Side-chain swaps in an antibody Fv directed at a DUF721 protein

A histidine on a helix, one turn from a lysine, marked one edge of the binding site on the target, a DUF721 domain-containing protein from Aureispira. The rest of the site was mostly helical, with a short stretch of strand. All structures and binding effects described here were computed, and none was measured.

Target sequence: MGFDIERENKKLRYRRTNDAPVGSVILRMLKAYGIEDKYFEARAKQLWHETMGPTISGYTQNIYVKNRKLYITISSASLRQEISYSKEKIRTFINEGIGQDFIKAVMIW

Starting Fv, heavy (VH) and light (VL) chains: VH: EVQLVESGGGLVKPGGSLKLSCAASGFTSSNYLMSWVRQSPEKRLEWVAEVNQIISSKYYPDTLTGRFTISRDNAKNTLYLEMTSLRSEDTAMYYCASTRKSSEYWGQGTLVTVSA VL: DIVMTQSPSSLAVSVGEKVTMSCRSSQSLLSSDLKNYGVAWFQQKPGQSPKMLIYWASTRASGVPDRFTGSGSGTDFTLTISSVQAEDLAVYYCKQFFYPSTFGGGTKLEIK

Predicted starting complex, target first:
């Protein structure tokens, strides 16, 4: 789908008188167009690498979102095990950074 | 505004121990990576320890593992570095640093001198 | 451990001159997920703590003047100062951000 979230956000803000939160309208459109996972995947990837530090960032092979689950691939077995004990802390951290309770579970590979 | 203030440095004999403190202020969340970096009299910089605030994990270079311990008191927003079995090569200025996104904050440093 | 080698160890230039200094790593610093390089450049003026100038090889930190440019790829990285100012007197360090993080030995910049 060629949906441009930034352009659609600008259109909504331009046409509305701002009686409703812009975020709630945007969220409904993301869901209707089936691109919610990709939008929040980009945000989660940015949050992860900007805040977890170079050690964890350097061992991170891939981050993706599917069906509201966040998948994180870690190349170090010992670090992967260590991070796995903190799945709920990671879920909370990411959801706080994206501004809503979107991620339902974190999967560490 | 973020501020980091190190303390606890001083003169210590070889084999001794010392505990450094880093008081942090101006942070609005627990998303910061905190670390210790030292600078030798020869001006070489060496990463010493880090703690990730999200997962509470601690990392050290292999050469310092077992002698240095990083810890954090969340209630006091203070980072610590406990150093044991100190050697003359541990003589350095010890900096506390915090990294988040494109921002990196450093304290002024606290001097540790290990000498007979 | 990844070794970071900086050159030259020191140099002296006049105000307004272009300066280029290099940093070489013993292995590739490419982050596969971000498709970017885990290298930063730091400036340490006399009597001060280090200050980050550049991160992810080429991204300028907030408040850093445009005359500072980072570049490079793979194992070879460069910091360029397009027109040196008197206040640029410092030692410049590169740092790689993978575990364990390591610094280069520094390049001392003097102003003639």
């Amino acid at each position: 789908m060629g949906f441009d979230i930034e352009r659609e956000n600008k259109k909504l803000r331009y046409r509305r008188t701002n009686d409703a939160p812009v975020g709630s309208v945007i969220l409904r459109m993301l869901k209707a167009y089936g691109i919610e996972d990709k939008y929040f995947e980009a945000r989660a990837k940015q949050l992860w690498h900007e805040t977890m530090g170079p050690t964890i960032s350097g061992y991170t092979q891939n981050i993706y979102v599917k069906n509201r689950k966040l998948y994180i691939t870690i190349s170090s077995a010992s670090l992967r095990q260590e991070i796995s004990y903190s799945k709920e802390k990671i879920r909370t951290f990411i959801n706080e950074g994206i501004g809503q309770d979107f991620i339902k579970a974190v999967m560490i590979w | 505004e973020v501020q980091l203030v190190e303390s606890g440095g001083g003169l210590v004999k070889p084999g001794g121990s010392l505990k450094l403190s880093c008081a942090a202020s101006g942070f609005t969340s627990s998303n910061y990576l905190m670390s210790w970096v030292r600078q030798s009299p020869e001006k070489r910089l060496e990463w010493v320890a880090e703690v990730n605030q999200i997962i509470s994990s601690k990392y050290y270079p292999d050469t310092l593992t077992g002698r240095f311990t990083i810890s954090r008191d969340n209630a006091k927003n203070t980072l610590y570095l406990e150093m044991t079995s100190l050697r003359s090569e541990d003589t350095a200025m010890y900096y506390c640093a915090s990294t988040r996104k494109s921002s990196e904050y450093w304290g002024q440093g606290t001097l540790v001198t290990v000498s007979a | 451990d990844i070794v970071m080698t900086q050159s030259p160890s020191s140099l002296a230039v006049s105000v307004g001159e272009k300066v280029t200094m290099s940093c070489r790593s013993s292995q590739s610093l490419l982050s596969s997920d971000l498709k970017n390089y885990g290298v930063a450049w730091f400036q340490q003026k006399p009597g001060q703590s280090p200050k980050m100038l550049i991160y992810w090889a080429s991204t300028r930190a907030s408040g850093v003047p445009d005359r500072f440019t980072g570049s490079g790829s793979g194992t070879d990285f460069t910091l360029t100062i397009s027109s040196v100012q008197a206040e640029d007197l410092a030692v410049y360090y590169c740092k790689q951000f993978f575990y364990p993080s390591t610094f280069g030995g520094g390049t001392k910049l003097e102003i003639k």

Residues were numbered sequentially along each chain, not by an antibody scheme. In the starting model, heavy I54 and I55 of CDR-H2 lay against a hydrophobic patch that included target M52, I83, I90 and F93. Light CDR-L3 covered target P54, T55, G58 and Y59, while light D33 of CDR-L1 met the lysine and histidine, target K45 and H49. Each mutant was made from, and compared with, the best design up to that point, called the parent.

Heavy S102Y, in CDR-H3, improved predicted binding. The serine had made no lasting contact, whereas the tyrosine lay against target H49 and hydrogen-bonded to its backbone. Elsewhere, heavy S56 gained a hydrogen bond to target K89, and heavy E50 lost one to target T55. The larger side chain probably bridged a gap that serine could not. This mutant became the parent.

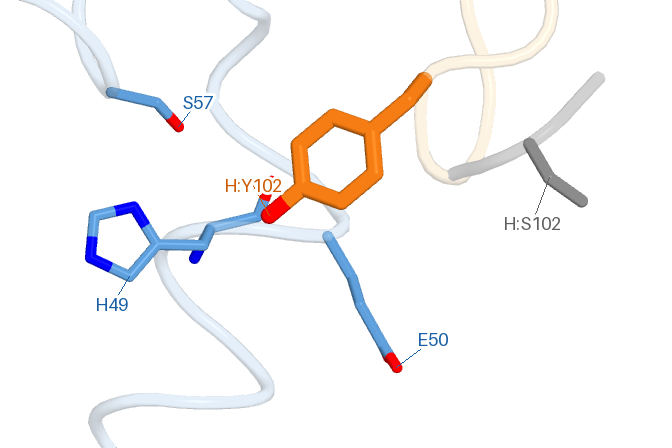
Heavy S102Y near target H49, E50 and S57, with the old binder laid onto the new pose, the old side chain gray, the new one orange and target residues blue. Dashes in these pictures mark polar contacts in a single prediction; only those that persist from model to model count as bonds in the text.

Heavy N52K, in CDR-H2, left predicted binding about unchanged. The asparagine's hydrogen bond to the backbone of target M52 gave way to contact between the lysine and target I56. Heavy L33 also reached target M52, but light D33 lost its bonds to target K45 and H49. Gains and losses apparently balanced, and the parent was kept.

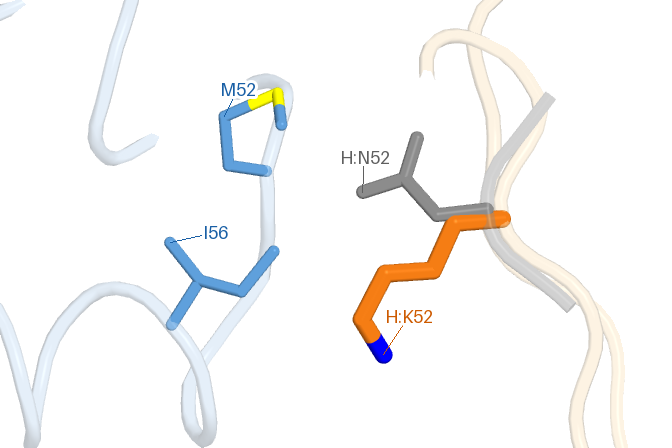
Heavy N52K with target M52 and I56.

With light F98W, in CDR-L3, predicted affinity fell. Tryptophan covered target G58 and Y59 just as phenylalanine had, so its extra bulk found no new partner. Light S32 gained a hydrogen bond to target S75, but light D33 lost its links to target K45 and H49. The larger ring may have disturbed the seating of neighboring CDR-L1.

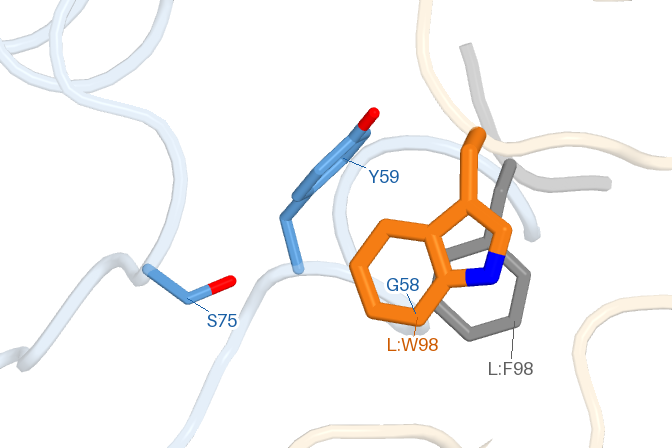
Light F98W with target G58, Y59 and S75.

Light S31L, in CDR-L1, was predicted to diminish binding. The serine had hydrogen-bonded to the backbone of target S57, which a leucine side chain cannot do, and the leucine found no stable contact instead. Heavy K101 also lost its backbone bond and packing with target E50. A small polar residue seemed better suited to this exposed stretch of target backbone.

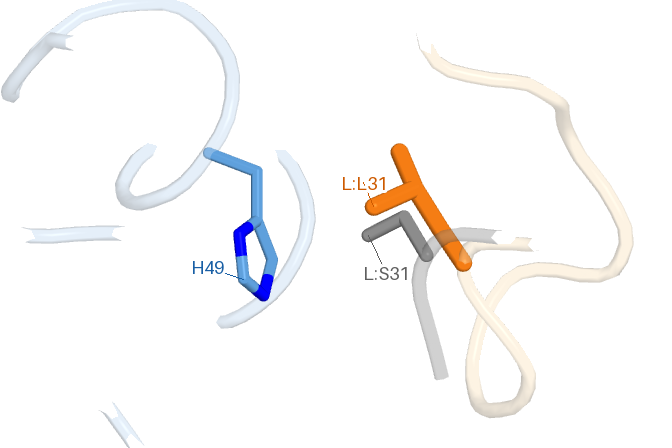
Light S31L and target H49, with the old binder laid onto the new pose.

Heavy Y102F made no appreciable difference to predicted binding. Phenylalanine still rested against target H49, although the hydrogen bond to its backbone disappeared. This suggested that the ring, more than the hydroxyl, accounted for the earlier gain over serine. The parent retained tyrosine.

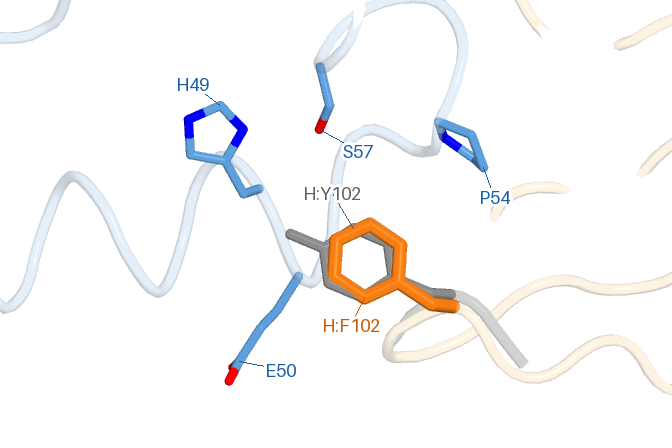
Heavy Y102F with target H49, E50, P54 and S57.

For light F98H, predicted binding was weaker. The histidine did not hold the contacts with target G58 and Y59, and the Fv settled differently. Heavy E50 regained its bond to target T55, but light D33 lost packing with target H49 and T60. Since both a larger ring and a smaller, more polar one had fared worse, phenylalanine appeared to match this surface in size and hydrophobicity.

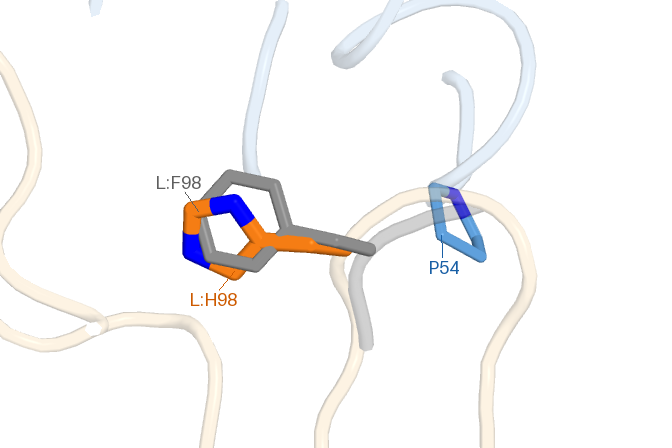
Light F98H and target P54, with the old binder laid onto the new pose.

Heavy N52A/I54V/K101Y combined with light D33E greatly reduced predicted binding. In the parent, heavy N52 and K101 had bonded to the backbone of target M52 and E50, respectively, and heavy I54 had touched target M52 and F93. Light D33 had engaged target K45, H49, T60 and Q61. The mutant could not be placed reliably on the target, so its contacts were unknown and no single swap could be blamed.

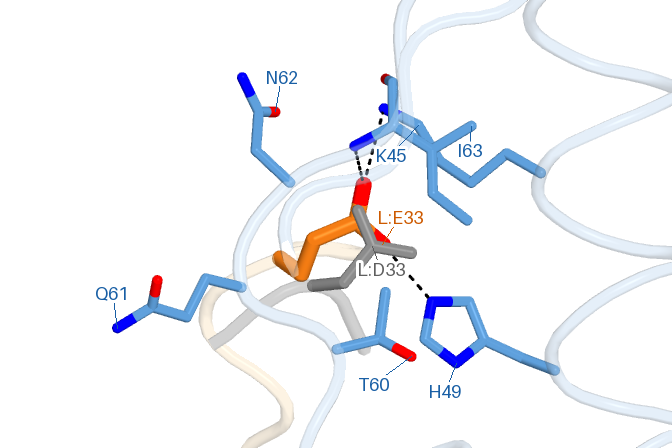
Light D33E, one of the swaps in this mutant, with target K45, H49, T60, Q61, N62 and I63.

Light L34Q, in CDR-L1, raised predicted affinity. The leucine had leaned on target H49, whereas the glutamine had no persistent partner, and light D33 lost its links to target K45 and H49. In exchange, light S32 hydrogen-bonded to the backbone of target G58 and met target Y59. The benefit was therefore probably indirect, arising from a reseating of the loop. The swap was carried forward.

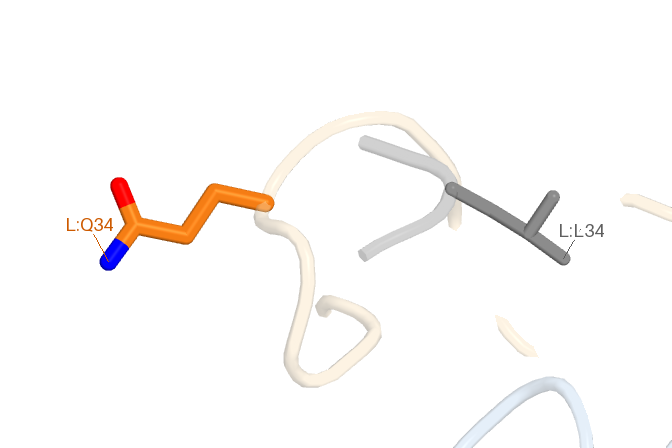
Light L34Q, with the old binder laid onto the new pose and no target residue close enough to be drawn.

Light D33E alone was inferior to this new parent by the score. The aspartate had held the backbone of target T60 and touched Q61. The longer glutamate formed a salt bridge with target K45, hydrogen-bonded to H49 and lay along T60, Q61 and N62, while light Q34 also reached target H49. However, light S32 lost its recently acquired hold on target G58 and Y59. With glutamine at light 34, the salt bridge apparently did not repay that loss.

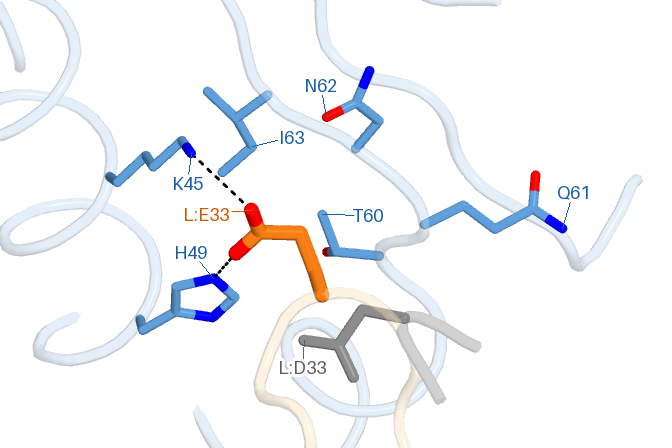
Light D33E with target K45, H49, T60, Q61, N62 and I63.

When heavy N52D/S57G was joined with light F97W/Y99F, predicted affinity fell sharply. In the parent, heavy N52 had bonded to the backbone of target M52, and heavy S57 had touched target E82. Light F97 had engaged target P54 and T55, and light Y99 had engaged target Y59. No dependable model of the complex emerged, leaving the individual effects unresolved.

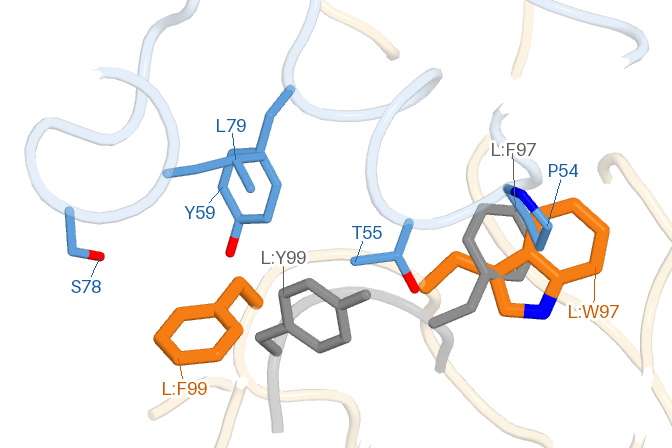
Light F97W/Y99F with target P54, T55, Y59, S78 and L79.

Heavy L33F, in CDR-H1, made predicted binding much weaker. The leucine had only grazed target M52, G53 and P54. Phenylalanine pressed against G53 and P54, but the Fv moved, and although some contacts formed elsewhere, heavy I55 lost target S86 and I90 and heavy S56 lost target K89. The ring was probably too bulky for this turn between target helices and displaced CDR-H2.

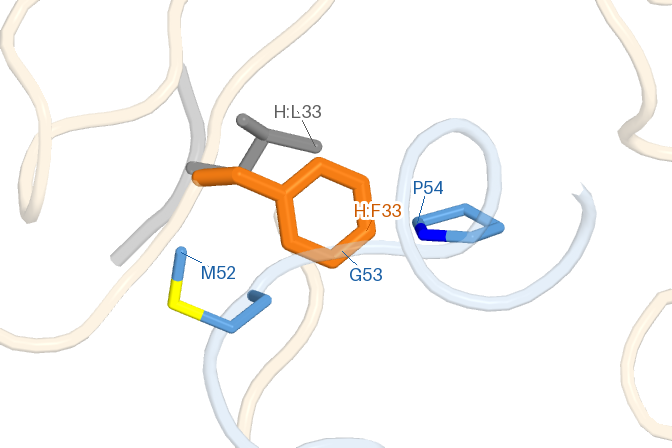
Heavy L33F with target M52, G53 and P54.

Light Y99T, in CDR-L3, reduced predicted binding. The backbone at this position still hydrogen-bonded to target Y59, but threonine did not reproduce the tyrosine's packing against that residue. No other contact changed, which suggested that the short side chain left useful surface uncovered.

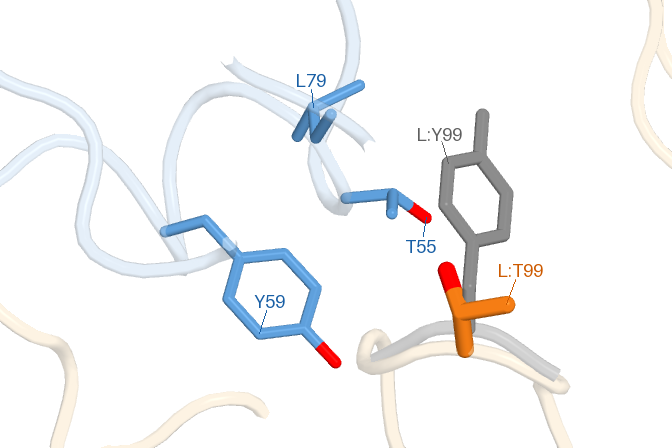
Light Y99T with target T55, Y59 and L79.

After heavy K58R, in CDR-H2, predicted affinity stayed roughly level. The lysine had only brushed target E82, and the arginine made no consistent contact, although heavy Y102 gained one with target P54. Neither basic residue seemed placed to exploit the nearby acid, and the swap was not kept.

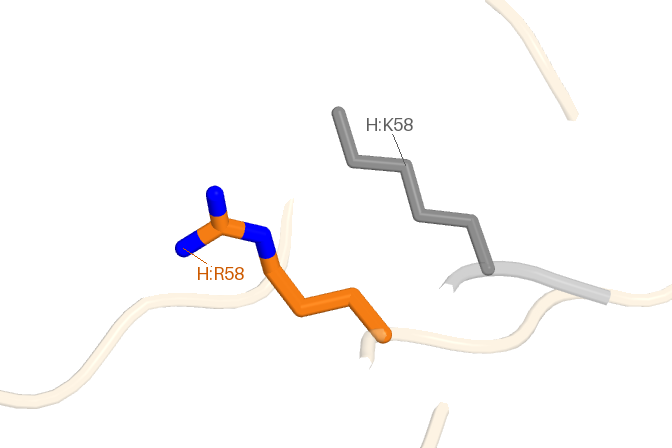
Heavy K58R, with no target residue close enough to be drawn.

Heavy L33Q/I54V/Y59D together with light F98Y was far inferior by the score. Heavy L33 had sat at the edge of the target's M52 turn, heavy I54 against target T51, M52 and F93, heavy Y59 against target L79 and E82, and light F98 against target G58 and Y59. The mutant's placement was too uncertain to interpret. Making several packing residues smaller or more polar was a plausible cause, but no swap was isolated.

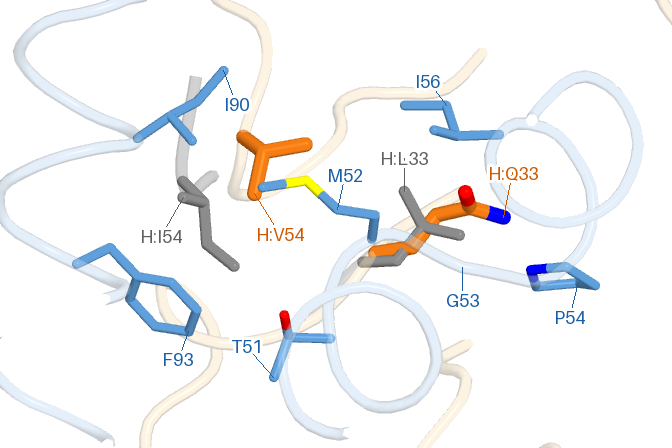
Heavy L33Q/I54V with target T51, M52, G53, P54, I56, I90 and F93, the mutant laid onto the parent's pose.

Light Y99L was predicted to boost binding. Leucine preserved both the backbone bond and the packing with target Y59, and added contact with target T55. Heavy L33 also closed on target M52, while heavy Y102 touched target P54 and bonded to S57. A branched hydrophobic side chain, longer than threonine but more compact than tyrosine, seemed to let the surfaces approach more closely. This mutant became the parent.

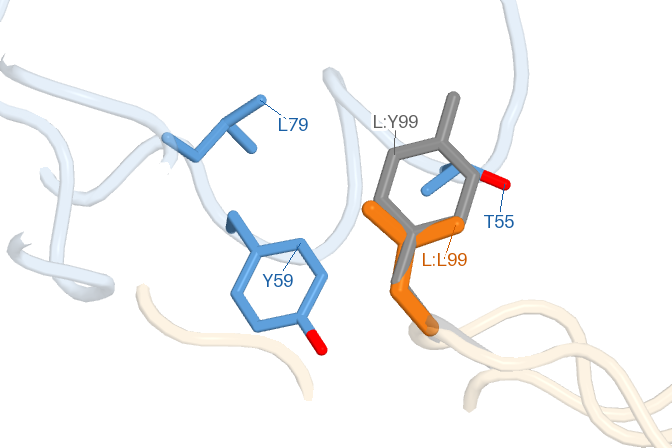
Light Y99L with target T55, Y59 and L79.

With light L99F, predicted binding was reduced. The backbone bond to target Y59 survived, but the packing with target T55 and Y59 did not. Heavy L33 also lost target M52, and light W56 lost target G58. Shape thus appeared to matter here beyond hydrophobicity, since leucine had outperformed both aromatic residues.

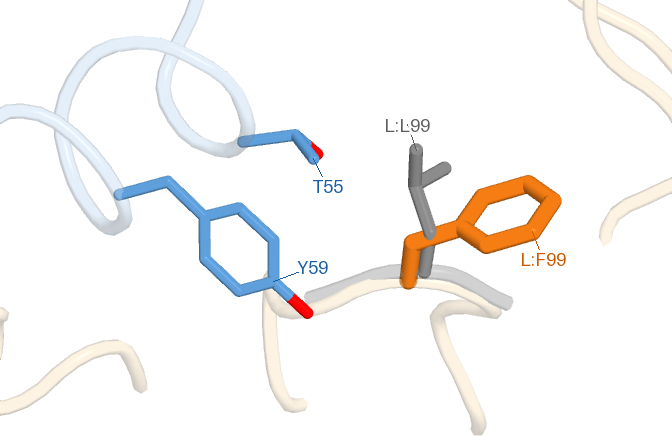
Light L99F with target T55 and Y59.

Heavy I55L, in CDR-H2, left predicted binding essentially unchanged. Like isoleucine, leucine lay against target M52, S86 and I90 and kept the backbone bond to S86. This patch seemed to accept either branching pattern, and isoleucine was retained.

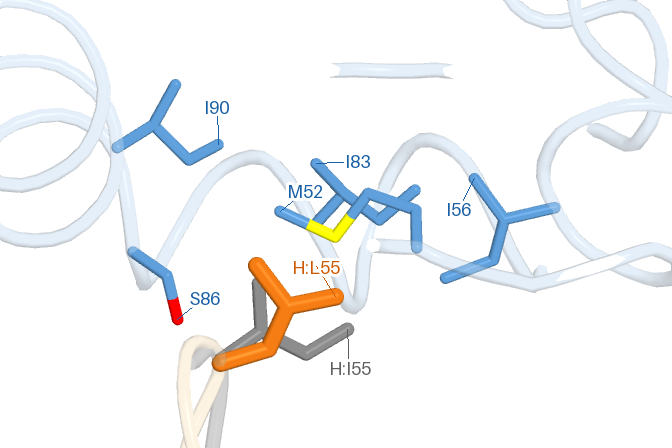
Heavy I55L with target M52, I56, I83, S86 and I90.

Heavy L33P combined with light D33E/Q34I/F97Y gave stronger predicted binding. The proline kept the contact with target M52 and added G53. Light E33 extended the aspartate's hold on target T60 and Q61 to N62 and I63, formed a salt bridge with K45 and hydrogen-bonded to H49. Light I34 met target H49, which the glutamine had not, and light Y97 kept the phenylalanine's contacts with target P54 and T55. As the Fv repositioned, heavy N52 and Q53 bonded to the backbone of target M52 and T51, respectively, while heavy I54 left target T51 and F93. No swap could be credited alone, but since light D33E had earlier reduced predicted binding, its value probably depended on its surroundings. All these swaps were kept.

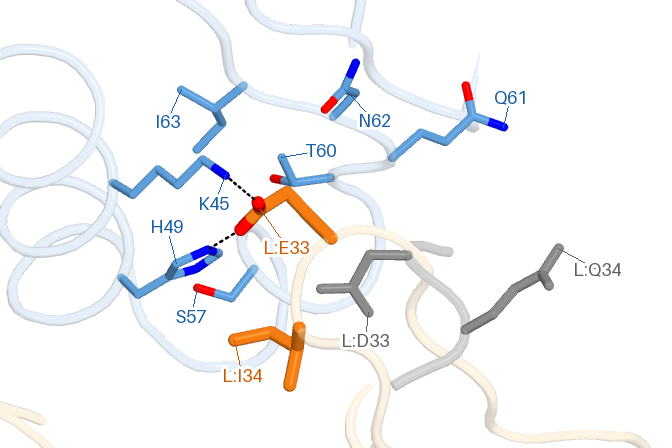
Light D33E/Q34I with target K45, H49, S57, T60, Q61, N62 and I63.

That mutant was the best design overall, with a confidently modelled interface and much stronger predicted binding than the start. It differed from the starting Fv by heavy L33P/S102Y and light D33E/L34I/F97Y/Y99L.

Final Fv: VH: EVQLVESGGGLVKPGGSLKLSCAASGFTSSNYPMSWVRQSPEKRLEWVAEVNQIISSKYYPDTLTGRFTISRDNAKNTLYLEMTSLRSEDTAMYYCASTRKYSEYWGQGTLVTVSA VL: DIVMTQSPSSLAVSVGEKVTMSCRSSQSLLSSEIKNYGVAWFQQKPGQSPKMLIYWASTRASGVPDRFTGSGSGTDFTLTISSVQAEDLAVYYCKQYFLPSTFGGGTKLEIK

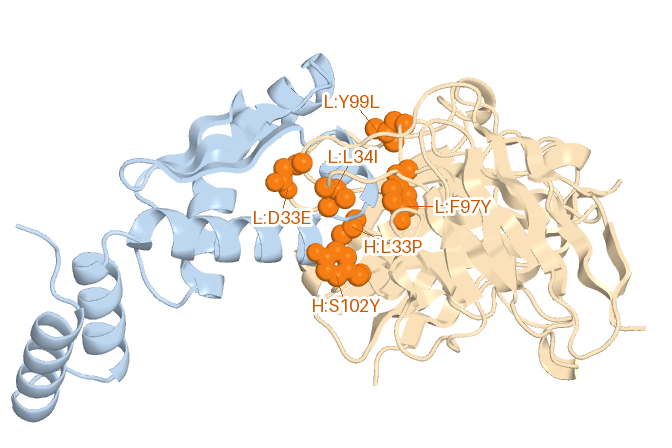
The whole final complex, with the target pale blue, the binder pale orange and side chains that differ from the start shown as orange spheres.

Taken together, the predictions favored an aromatic ring at heavy 102 against target H49, with the hydroxyl optional. Around target T55, G58 and Y59, they favored leucine at light 99 and phenylalanine at light 98, with serine at light 31 to bond to the nearby target backbone. Aliphatic residues at heavy 54 and 55 covered the hydrophobic patch of target W48, M52, I56, I83 and I90, and serines at heavy 56 and 57 bonded to target E82, although these serines were never tested singly. Glutamate at light 33, reaching target K45, H49 and the strand beyond, was favored only in combination with proline at heavy 33, isoleucine at light 34 and tyrosine at light 97.

The predictions disfavored a bulky ring at heavy 33, leucine at light 31, tryptophan or histidine at light 98, and threonine or an aromatic residue in place of leucine at light 99. Changing several contact residues at once usually carried a large predicted cost, and a new salt bridge did not by itself ensure a gain.